# Side-chain replacements in a minibinder for TusB

The target is TusB, a subunit of a sulfurtransferase complex from Gammaproteobacteria. The site is a largely hydrophobic surface made of helices, strands and loops, with several acidic side chains around it. Everything said here about binding, structures and outcomes alike, comes from computational prediction and has not been measured.

Target sequence: MLHLIFQSPIETAILERIDSGDVVIFLENAVLRILQNGSISNTLAQQIGDTRFCVLSYDIAVRGIVPNELVKGIEVIDYAELVELTVNNPVIQSWT

Starting binder, 86 residues: SREAYRRESAYADDPEMVELVDAFQDTVARDSGLDVNIAARPIEGGRHRQEFFDADGNLLRAYIIPGLSAKFLLPGQVAFLDFLRQ

A model of the two together, with the target as the first chain:
């Protein structure tokens, strides 16, 4: 399953619905929640081995975030990779 | 052509949204063989009509969206993929 997370703050209910093998993409203001010192950073770090977490490079760049400020293991992707993930994952949930 | 449909779209001057739309069109063409053309035309009330055309200019699907950012364009792209899979 692919999760597109646009909203900030990220509610606990969203994190509870992410299963092993899912792909998660942080977009827009949601990228502010995946910084190393953020409130969900430990939860994300525990799931890195089981869940693929991604962030759109444009959204971190325009907010002045460099990749080394993110929770370790989060993959930085471009628009081509974003679209490829939407095509390759037929079950998609958007969180707005 | 892709560029002709872009010129009629309110996102034409937003290079990030052009990149998103182009990436979608390229991926659909690669994976399905369908050359889709996409426009987003302003309508009343500050809304837009996101339109998906085949190579012959036939309208396949349309969605009403309140804006032109990824938050609003991506749901229509996903809905169009669901349509193609039926």
């Amino acid at each position: 399953m692919l999760h597109l997370i646009f909203q900030s703050p990220i509610e606990t209910a969203i994190l509870e619905r992410i299963d092993s093998g899912d792909v998660v993409i942080f977009l827009e203001n949601a990228v502010l929640r995946i910084l190393q010192n953020g409130s969900i950073s430990n939860t994300l770090a525990q799931q890195i081995g089981d869940t693929r977490f991604c962030v759109l490079s444009y959204d971190i760049a325009v907010r002045g975030i460099v990749p080394n400020e993110l929770v370790k293991g989060i993959e930085v992707i471009d628009y081509a990779e974003l679209v490829e993930l939407t095509v390759n994952n037929p079950v998609i949930q958007s969180w707005t | 052509s892709r560029e002709a449909y872009r010129r009629e779209s309110a996102y034409a001057d937003d290079p990030e949204m052009v990149e998103l739309v182009d990436a979608f069109q390229d991926t659909v063409a690669r994976d399905s063989g369908l050359d889709v053309n996409i426009a987003a035309r302003p309508i009343e009330g500050g809304r837009h009509r996101q339109e998906f055309f085949d190579a012959d200019g036939n309208l396949l699907r349309a969605y009403i969206i309140p804006g032109l950012s990824a938050k609003f364009l991506l749901p229509g792209q996903v809905a169009f993929l669901d349509f193609l899979r039926q």

In the starting model, binder helix 2 lies against target Y58, Y79, V83 and V87. Binder helix 3 meets target F6, E28, L82, V87, P90, I92 and T96. Each trial makes one replacement in the reference, meaning the best design so far, and is judged against it.

## The two contact helices

Trial 1 changes A to P at position 70, in helix 3, where the alanine only grazes target F6 and E28. The replacement is computed to be favorable and becomes part of the reference. The proline makes just a light contact with target Y79. Elsewhere, binder A23 shifts from target V83 to Y79, and binder E16 comes near the like charge of target D59. Proline restricts the backbone, so the benefit may come from how it positions the helix more than from direct packing.

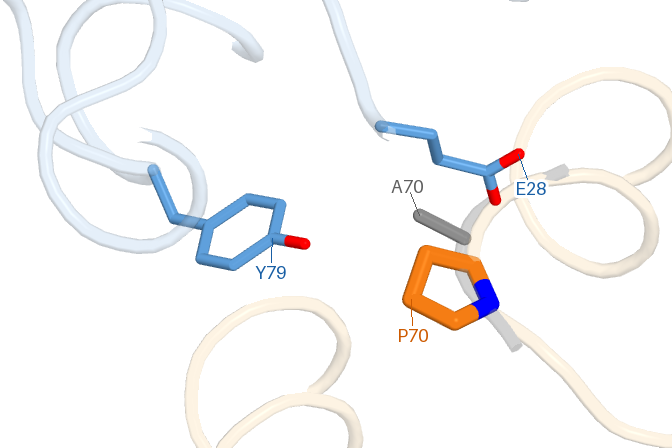
A to P at position 70, with the old side chain in gray, the new one in orange, and target E28 and Y79 in blue. The close-ups each come from a single predicted structure, whose polar contacts are dashed; some don't hold up in repeat predictions, and the text doesn't count them.

Trial 2 changes A to M at position 23, in helix 2, where the alanine rests against target Y79 and A80. This is computed to be strongly unfavorable. The prediction no longer places the binder reliably, so there are no new contacts to read. A plausible explanation is that the two helices approach too closely here to admit a long side chain.

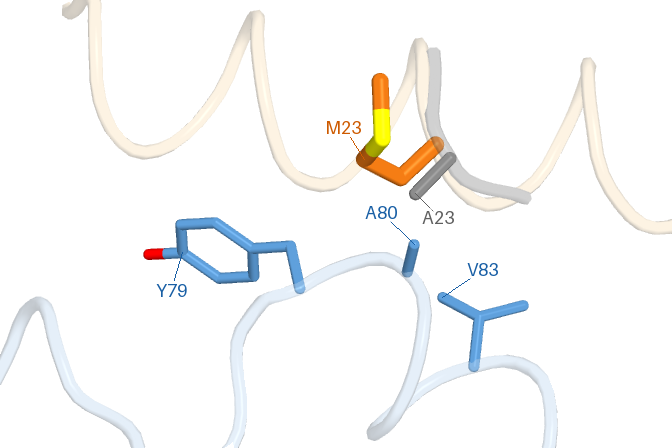
A to M at position 23, with target Y79, A80 and V83.

Trial 3 changes F to L at position 24, whose ring lies against target V83. The computed effect is strongly unfavorable. Leucine hardly reaches that valine, while binder A23 trades its contact with target A80 for one with V83. Hydrophobic character alone seems insufficient, and the size and shape of the ring probably matter.

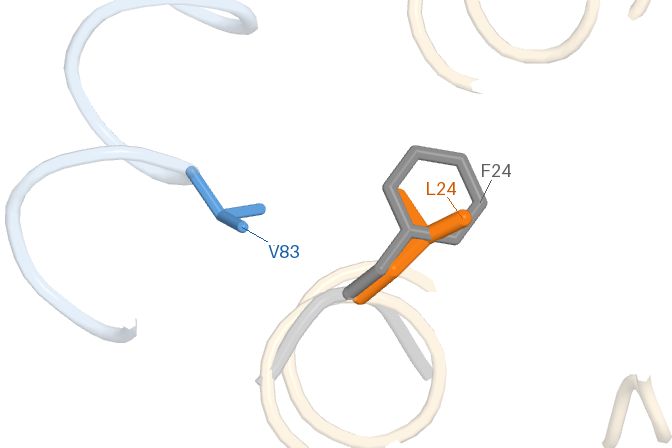
F to L at position 24, with target V83.

## Around the target's aromatic residues

Trial 4 changes E to Q at position 16. The glutamate lies against target Y58 and Y79, forms a hydrogen bond to Y79, and sits near the negative charge of target D59. The amide is computed to be unfavorable. It still touches both tyrosines, but its hydrogen bond goes to target Y58, and binder A23 loses touch with target A80. The bond to Y79 may be worth more than relief from the nearby like charge.

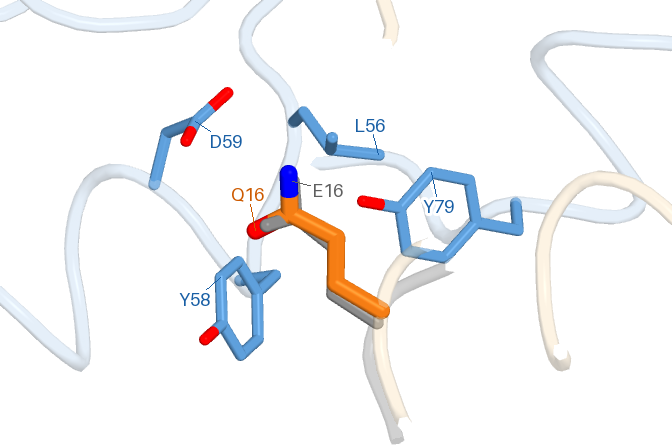
E to Q at position 16, with target Y58, D59 and Y79.

Trial 5 changes E to A at position 16, trimming the side chain that touches both target tyrosines to a methyl group. The result is computed to be strongly unfavorable. Alanine keeps contact with target Y58 and Y79 but has no side-chain group for hydrogen bonding. Its larger penalty compared with glutamine suggests that a polar tip is useful here.

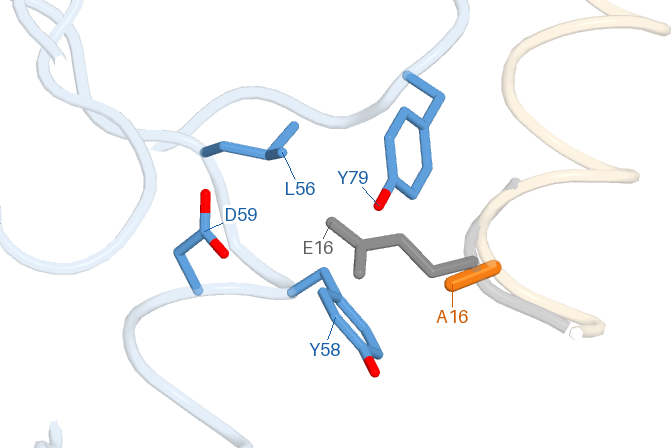
E to A at position 16, with target Y58, D59 and Y79.

Trial 6 changes L to Y at position 74, in helix 3, where the leucine nestles against target F6 and L82. Tyrosine is computed to be strongly unfavorable, and no dependable arrangement of the complex emerges. Its rigid ring may be too large for this hydrophobic spot, or its hydroxyl may be buried without a partner.

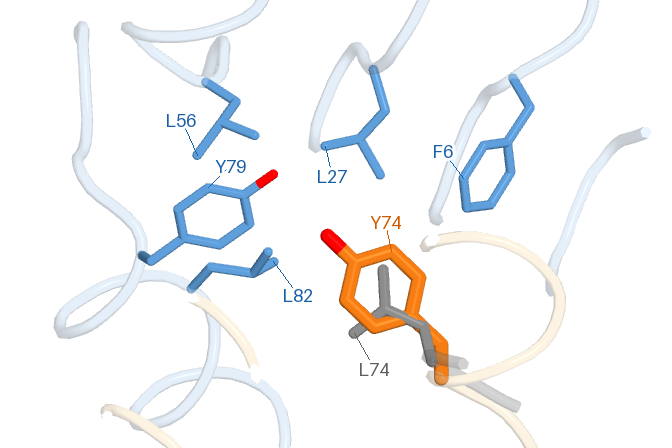
L to Y at position 74, with target F6, L27, L56, Y79 and L82.

Trial 7 changes E to R at position 16, reversing the charge of the residue that bonds to target Y79 near D59. The reversal is computed to be strongly unfavorable. Arginine lies against both target tyrosines, and binder A23 gains contact with target V83, but the hydrogen bond is gone and no salt bridge to D59 forms. An opposite charge nearby apparently offers little unless the two groups can pair.

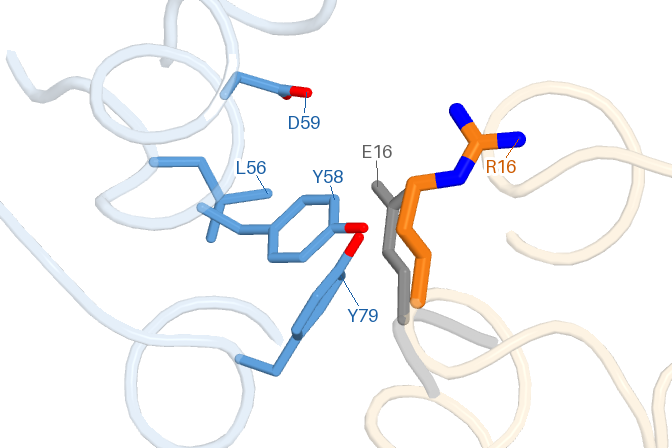
E to R at position 16, with target Y58, D59 and Y79.

## Along the target helix from Y79 to N88

Trial 8 changes R to L at position 85. The arginine donates a hydrogen bond to the backbone of target V87 and leans on target P90. This replacement is computed to be strongly unfavorable. Leucine finds no lasting contact with the target, probably because it has neither the reach nor the donor groups of arginine. Binder D31 also moves away from the like charge of target E84, which does not make up for the loss.

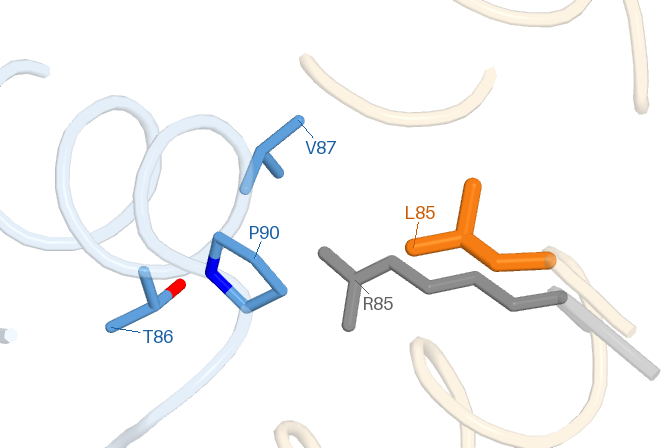
R to L at position 85, with target T86, V87 and P90.

Trial 9 changes D to K at position 31, in helix 2, where the aspartate sits close to another negative charge, target E84. Lysine is computed to be favorable, and the reference now carries both P70 and K31. The new side chain forms a salt bridge with target E84, lies against V87 and hydrogen bonds to N88. Binder A23 also picks up target V83. The likely gain is that a repulsion becomes an attraction, while the hydrocarbon stem of lysine covers a nonpolar neighbor.

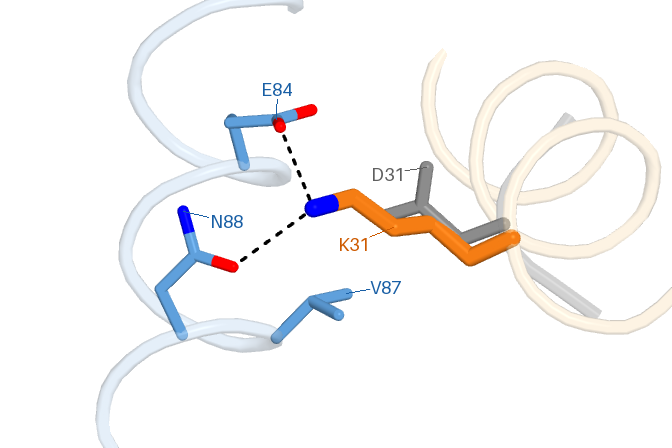
D to K at position 31, with target E84, V87 and N88.

Trial 10 changes E to K at position 19, where the glutamate rests on target Y79. The computed outcome is unfavorable. Lysine rests on the same tyrosine, and binder E16 is no longer close to target D59. These contacts do not explain the decline.

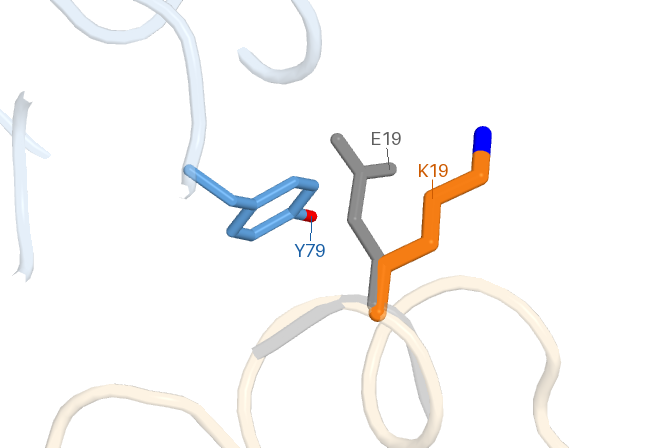
E to K at position 19, with target Y79.

Trial 11 changes F to I at position 24, exchanging the ring that covers target V83 for a branched aliphatic group. Isoleucine is computed to be unfavorable. It keeps the valine contact, while binder P70 settles against target Y79 and binder Q77 gains a hydrogen bond to target T86. However, binder V78 leaves target I92, and binder R85 loses both the target V87 backbone and P90. The smaller side chain may alter how helix 3 sits, spreading the cost beyond the replaced position.

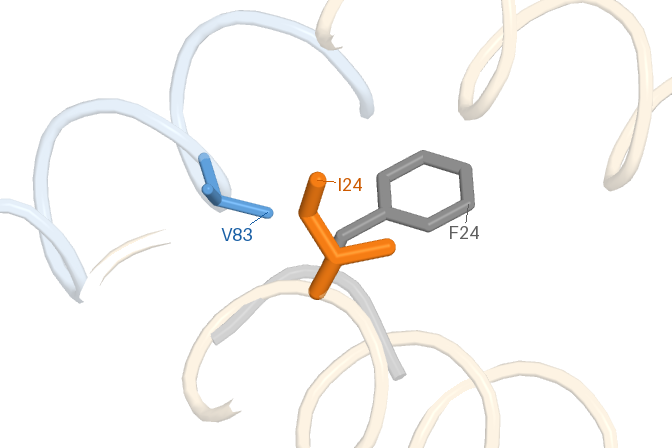
F to I at position 24, with target V83.

Trial 12 changes E to M at position 16, where the glutamate touches target Y58 and bonds to Y79. The change is computed to be strongly unfavorable. Methionine lies against both tyrosines without a hydrogen bond, and binder V78 gains contact with target T86. Glutamine, alanine, arginine and methionine all retain the tyrosine packing and all lose the bond to Y79, which points to that bond as the probable advantage of glutamate.

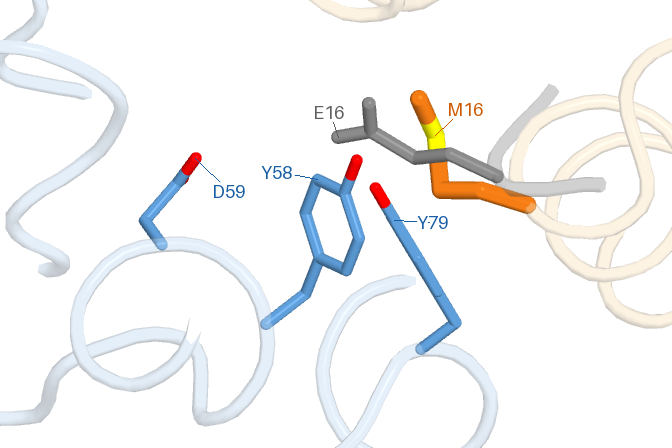
E to M at position 16, with target Y58, D59 and Y79.

Trial 13 changes A to G at position 23, removing the methyl group that now touches target Y79 and V83. Glycine is computed to be strongly unfavorable, and the binder's placement becomes uncertain. The loss of a snug contact and the tendency of glycine to loosen a helix could both contribute. Together with the methionine result, this suggests a narrow range of acceptable sizes.

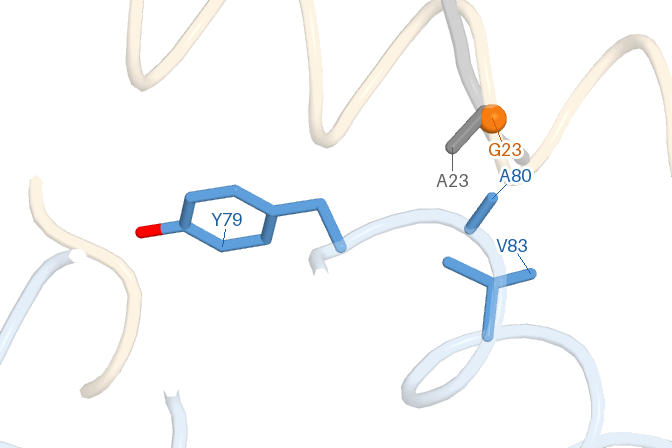
A to G at position 23, with target Y79, A80 and V83.

Trial 14 changes R to Q at position 85, where the arginine reaches the target V87 backbone and P90. The computed effect is unfavorable. Like leucine, glutamine holds no consistent contact with the target. It can donate hydrogen bonds, so polarity alone seems inadequate, and the length or charge of arginine is probably needed too.

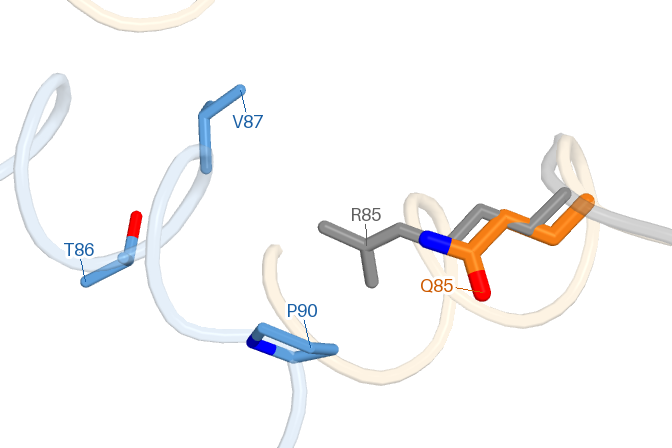
R to Q at position 85, with target T86, V87 and P90.

Trial 15 changes F to N at position 24, putting a small amide where the ring meets target V83. This is computed to be strongly unfavorable, with no trustworthy model of the bound state. Asparagine is presumably too short and too polar to cover a valine. All three smaller residues tried here fall behind phenylalanine, consistent with a need for hydrophobic bulk.

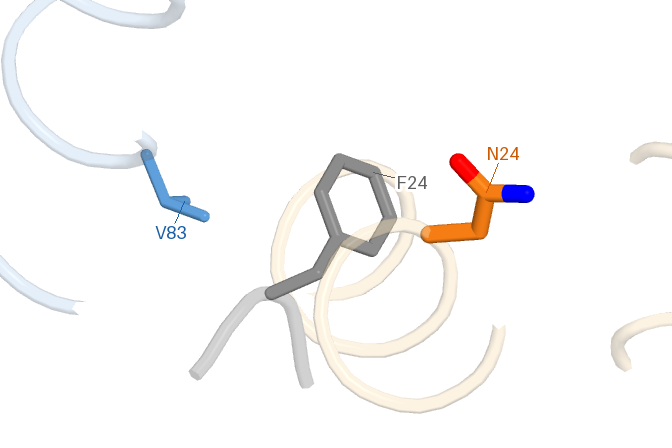
F to N at position 24, with the variant laid onto the earlier design's pose beside target V83.

## The target's V83 and F6 surfaces

Trial 16 changes Q to S at position 77, in helix 3, where the glutamine only brushes target V83. Serine is computed to be strongly unfavorable. It makes no persistent contact with the target, but the loss of so light a touch does not account for so large an effect.

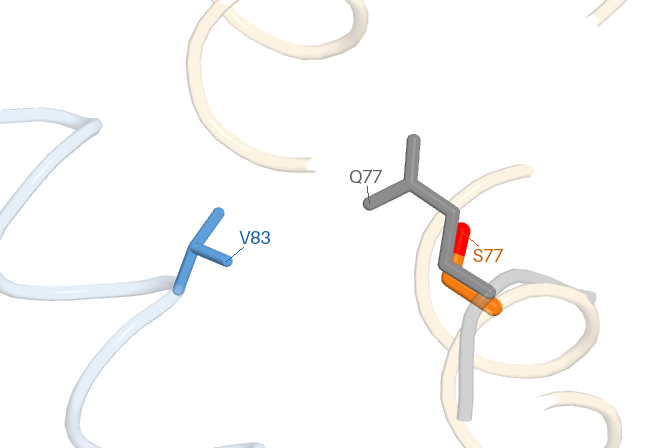
Q to S at position 77, with target V83.

Trial 17 changes P to L at position 75, also in helix 3, where the proline has no stable contact with the target. The replacement is computed to be strongly favorable and joins P70 and K31 in the reference. Leucine packs against target F6, and binder R85 gains a hydrogen bond to the backbone of target T86. The added hydrophobic contact is a likely reason. Leucine also restores a backbone NH group that proline lacks, which may steady the helix, and this trial cannot separate the two effects.

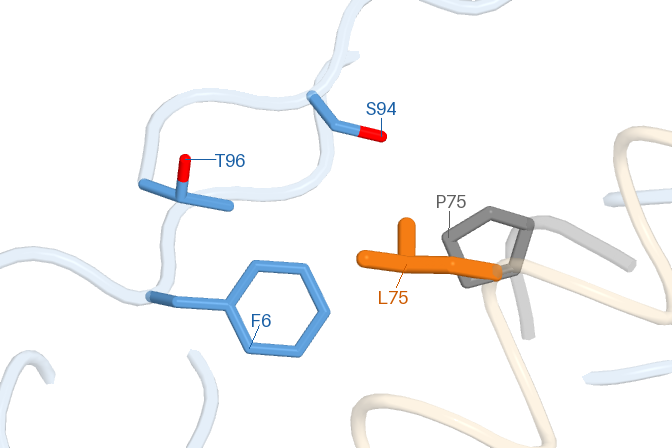
P to L at position 75, with target F6, S94 and T96.

Trial 18 changes A to Q at position 23, where the alanine of the current reference sits against target V83. The outcome is computed to be strongly unfavorable. Glutamine touches target Y79, A80 and V83, and binder R85 gains a hydrogen bond to the backbone of target N89, so the contacts alone do not explain the penalty. As with methionine, crowding between the helices is plausible, here with the added cost of burying an amide.

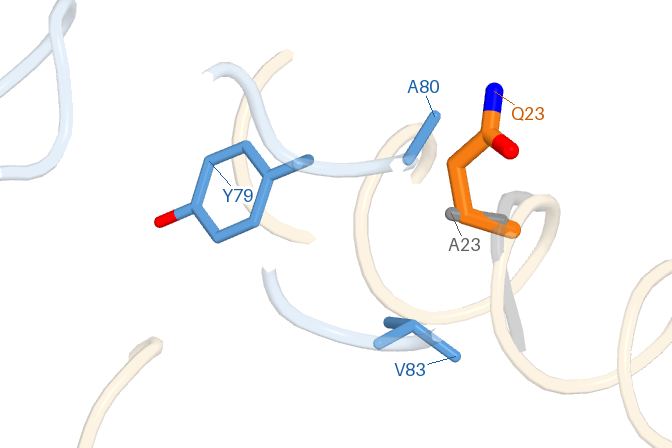
A to Q at position 23, with target Y79, A80 and V83.

## The whole interface

The best design in the series is the variant from trial 17. It combines A to P at position 70, D to K at position 31 and P to L at position 75. Together these are computed to be strongly favorable relative to the start, and the interface is predicted with confidence.

Final binder: SREAYRRESAYADDPEMVELVDAFQDTVARKSGLDVNIAARPIEGGRHRQEFFDADGNLLRAYIIPGLSPKFLLLGQVAFLDFLRQ

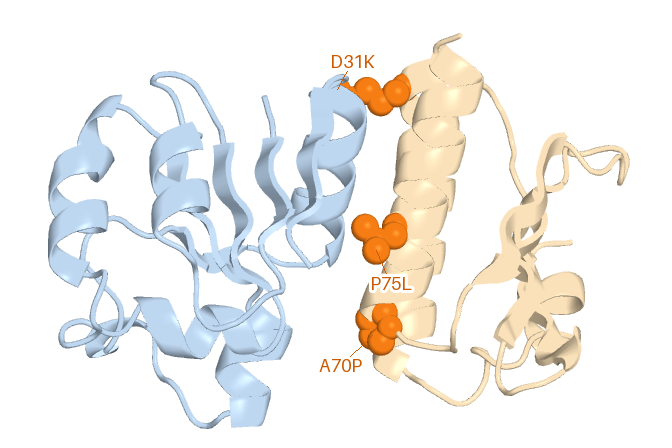
The final complex, with the target in pale blue, the binder in pale orange, and the side chains that differ from the start as orange spheres.

On binder helix 2, the predictions favor a close fit to target Y79 and V83. That means a glutamate at position 16 to hydrogen bond with the tyrosine, an alanine at 23, and a large hydrophobic ring at 24. Glutamate is preferred to lysine at 19. Near target E84 they favor positive charge, supplied by binder K31 alongside R30, which also forms a salt bridge with it in the final model.

On binder helix 3, they favor proline at 70, leucines at 74 and 75 against target L82 and F6, glutamine over serine at 77, and an arginine at 85 that reaches the backbone of target T86 and V87. Binder L20, T27, K71, V78 and L81 complete the modelled interface, although no trial tests them.

The predictions argue against enlarging or removing the side chain at 23, shrinking those at 24 or 85, placing tyrosine at 74, keeping proline at 75, or giving up the hydrogen bond from binder E16 to target Y79 merely to escape a neighboring like charge.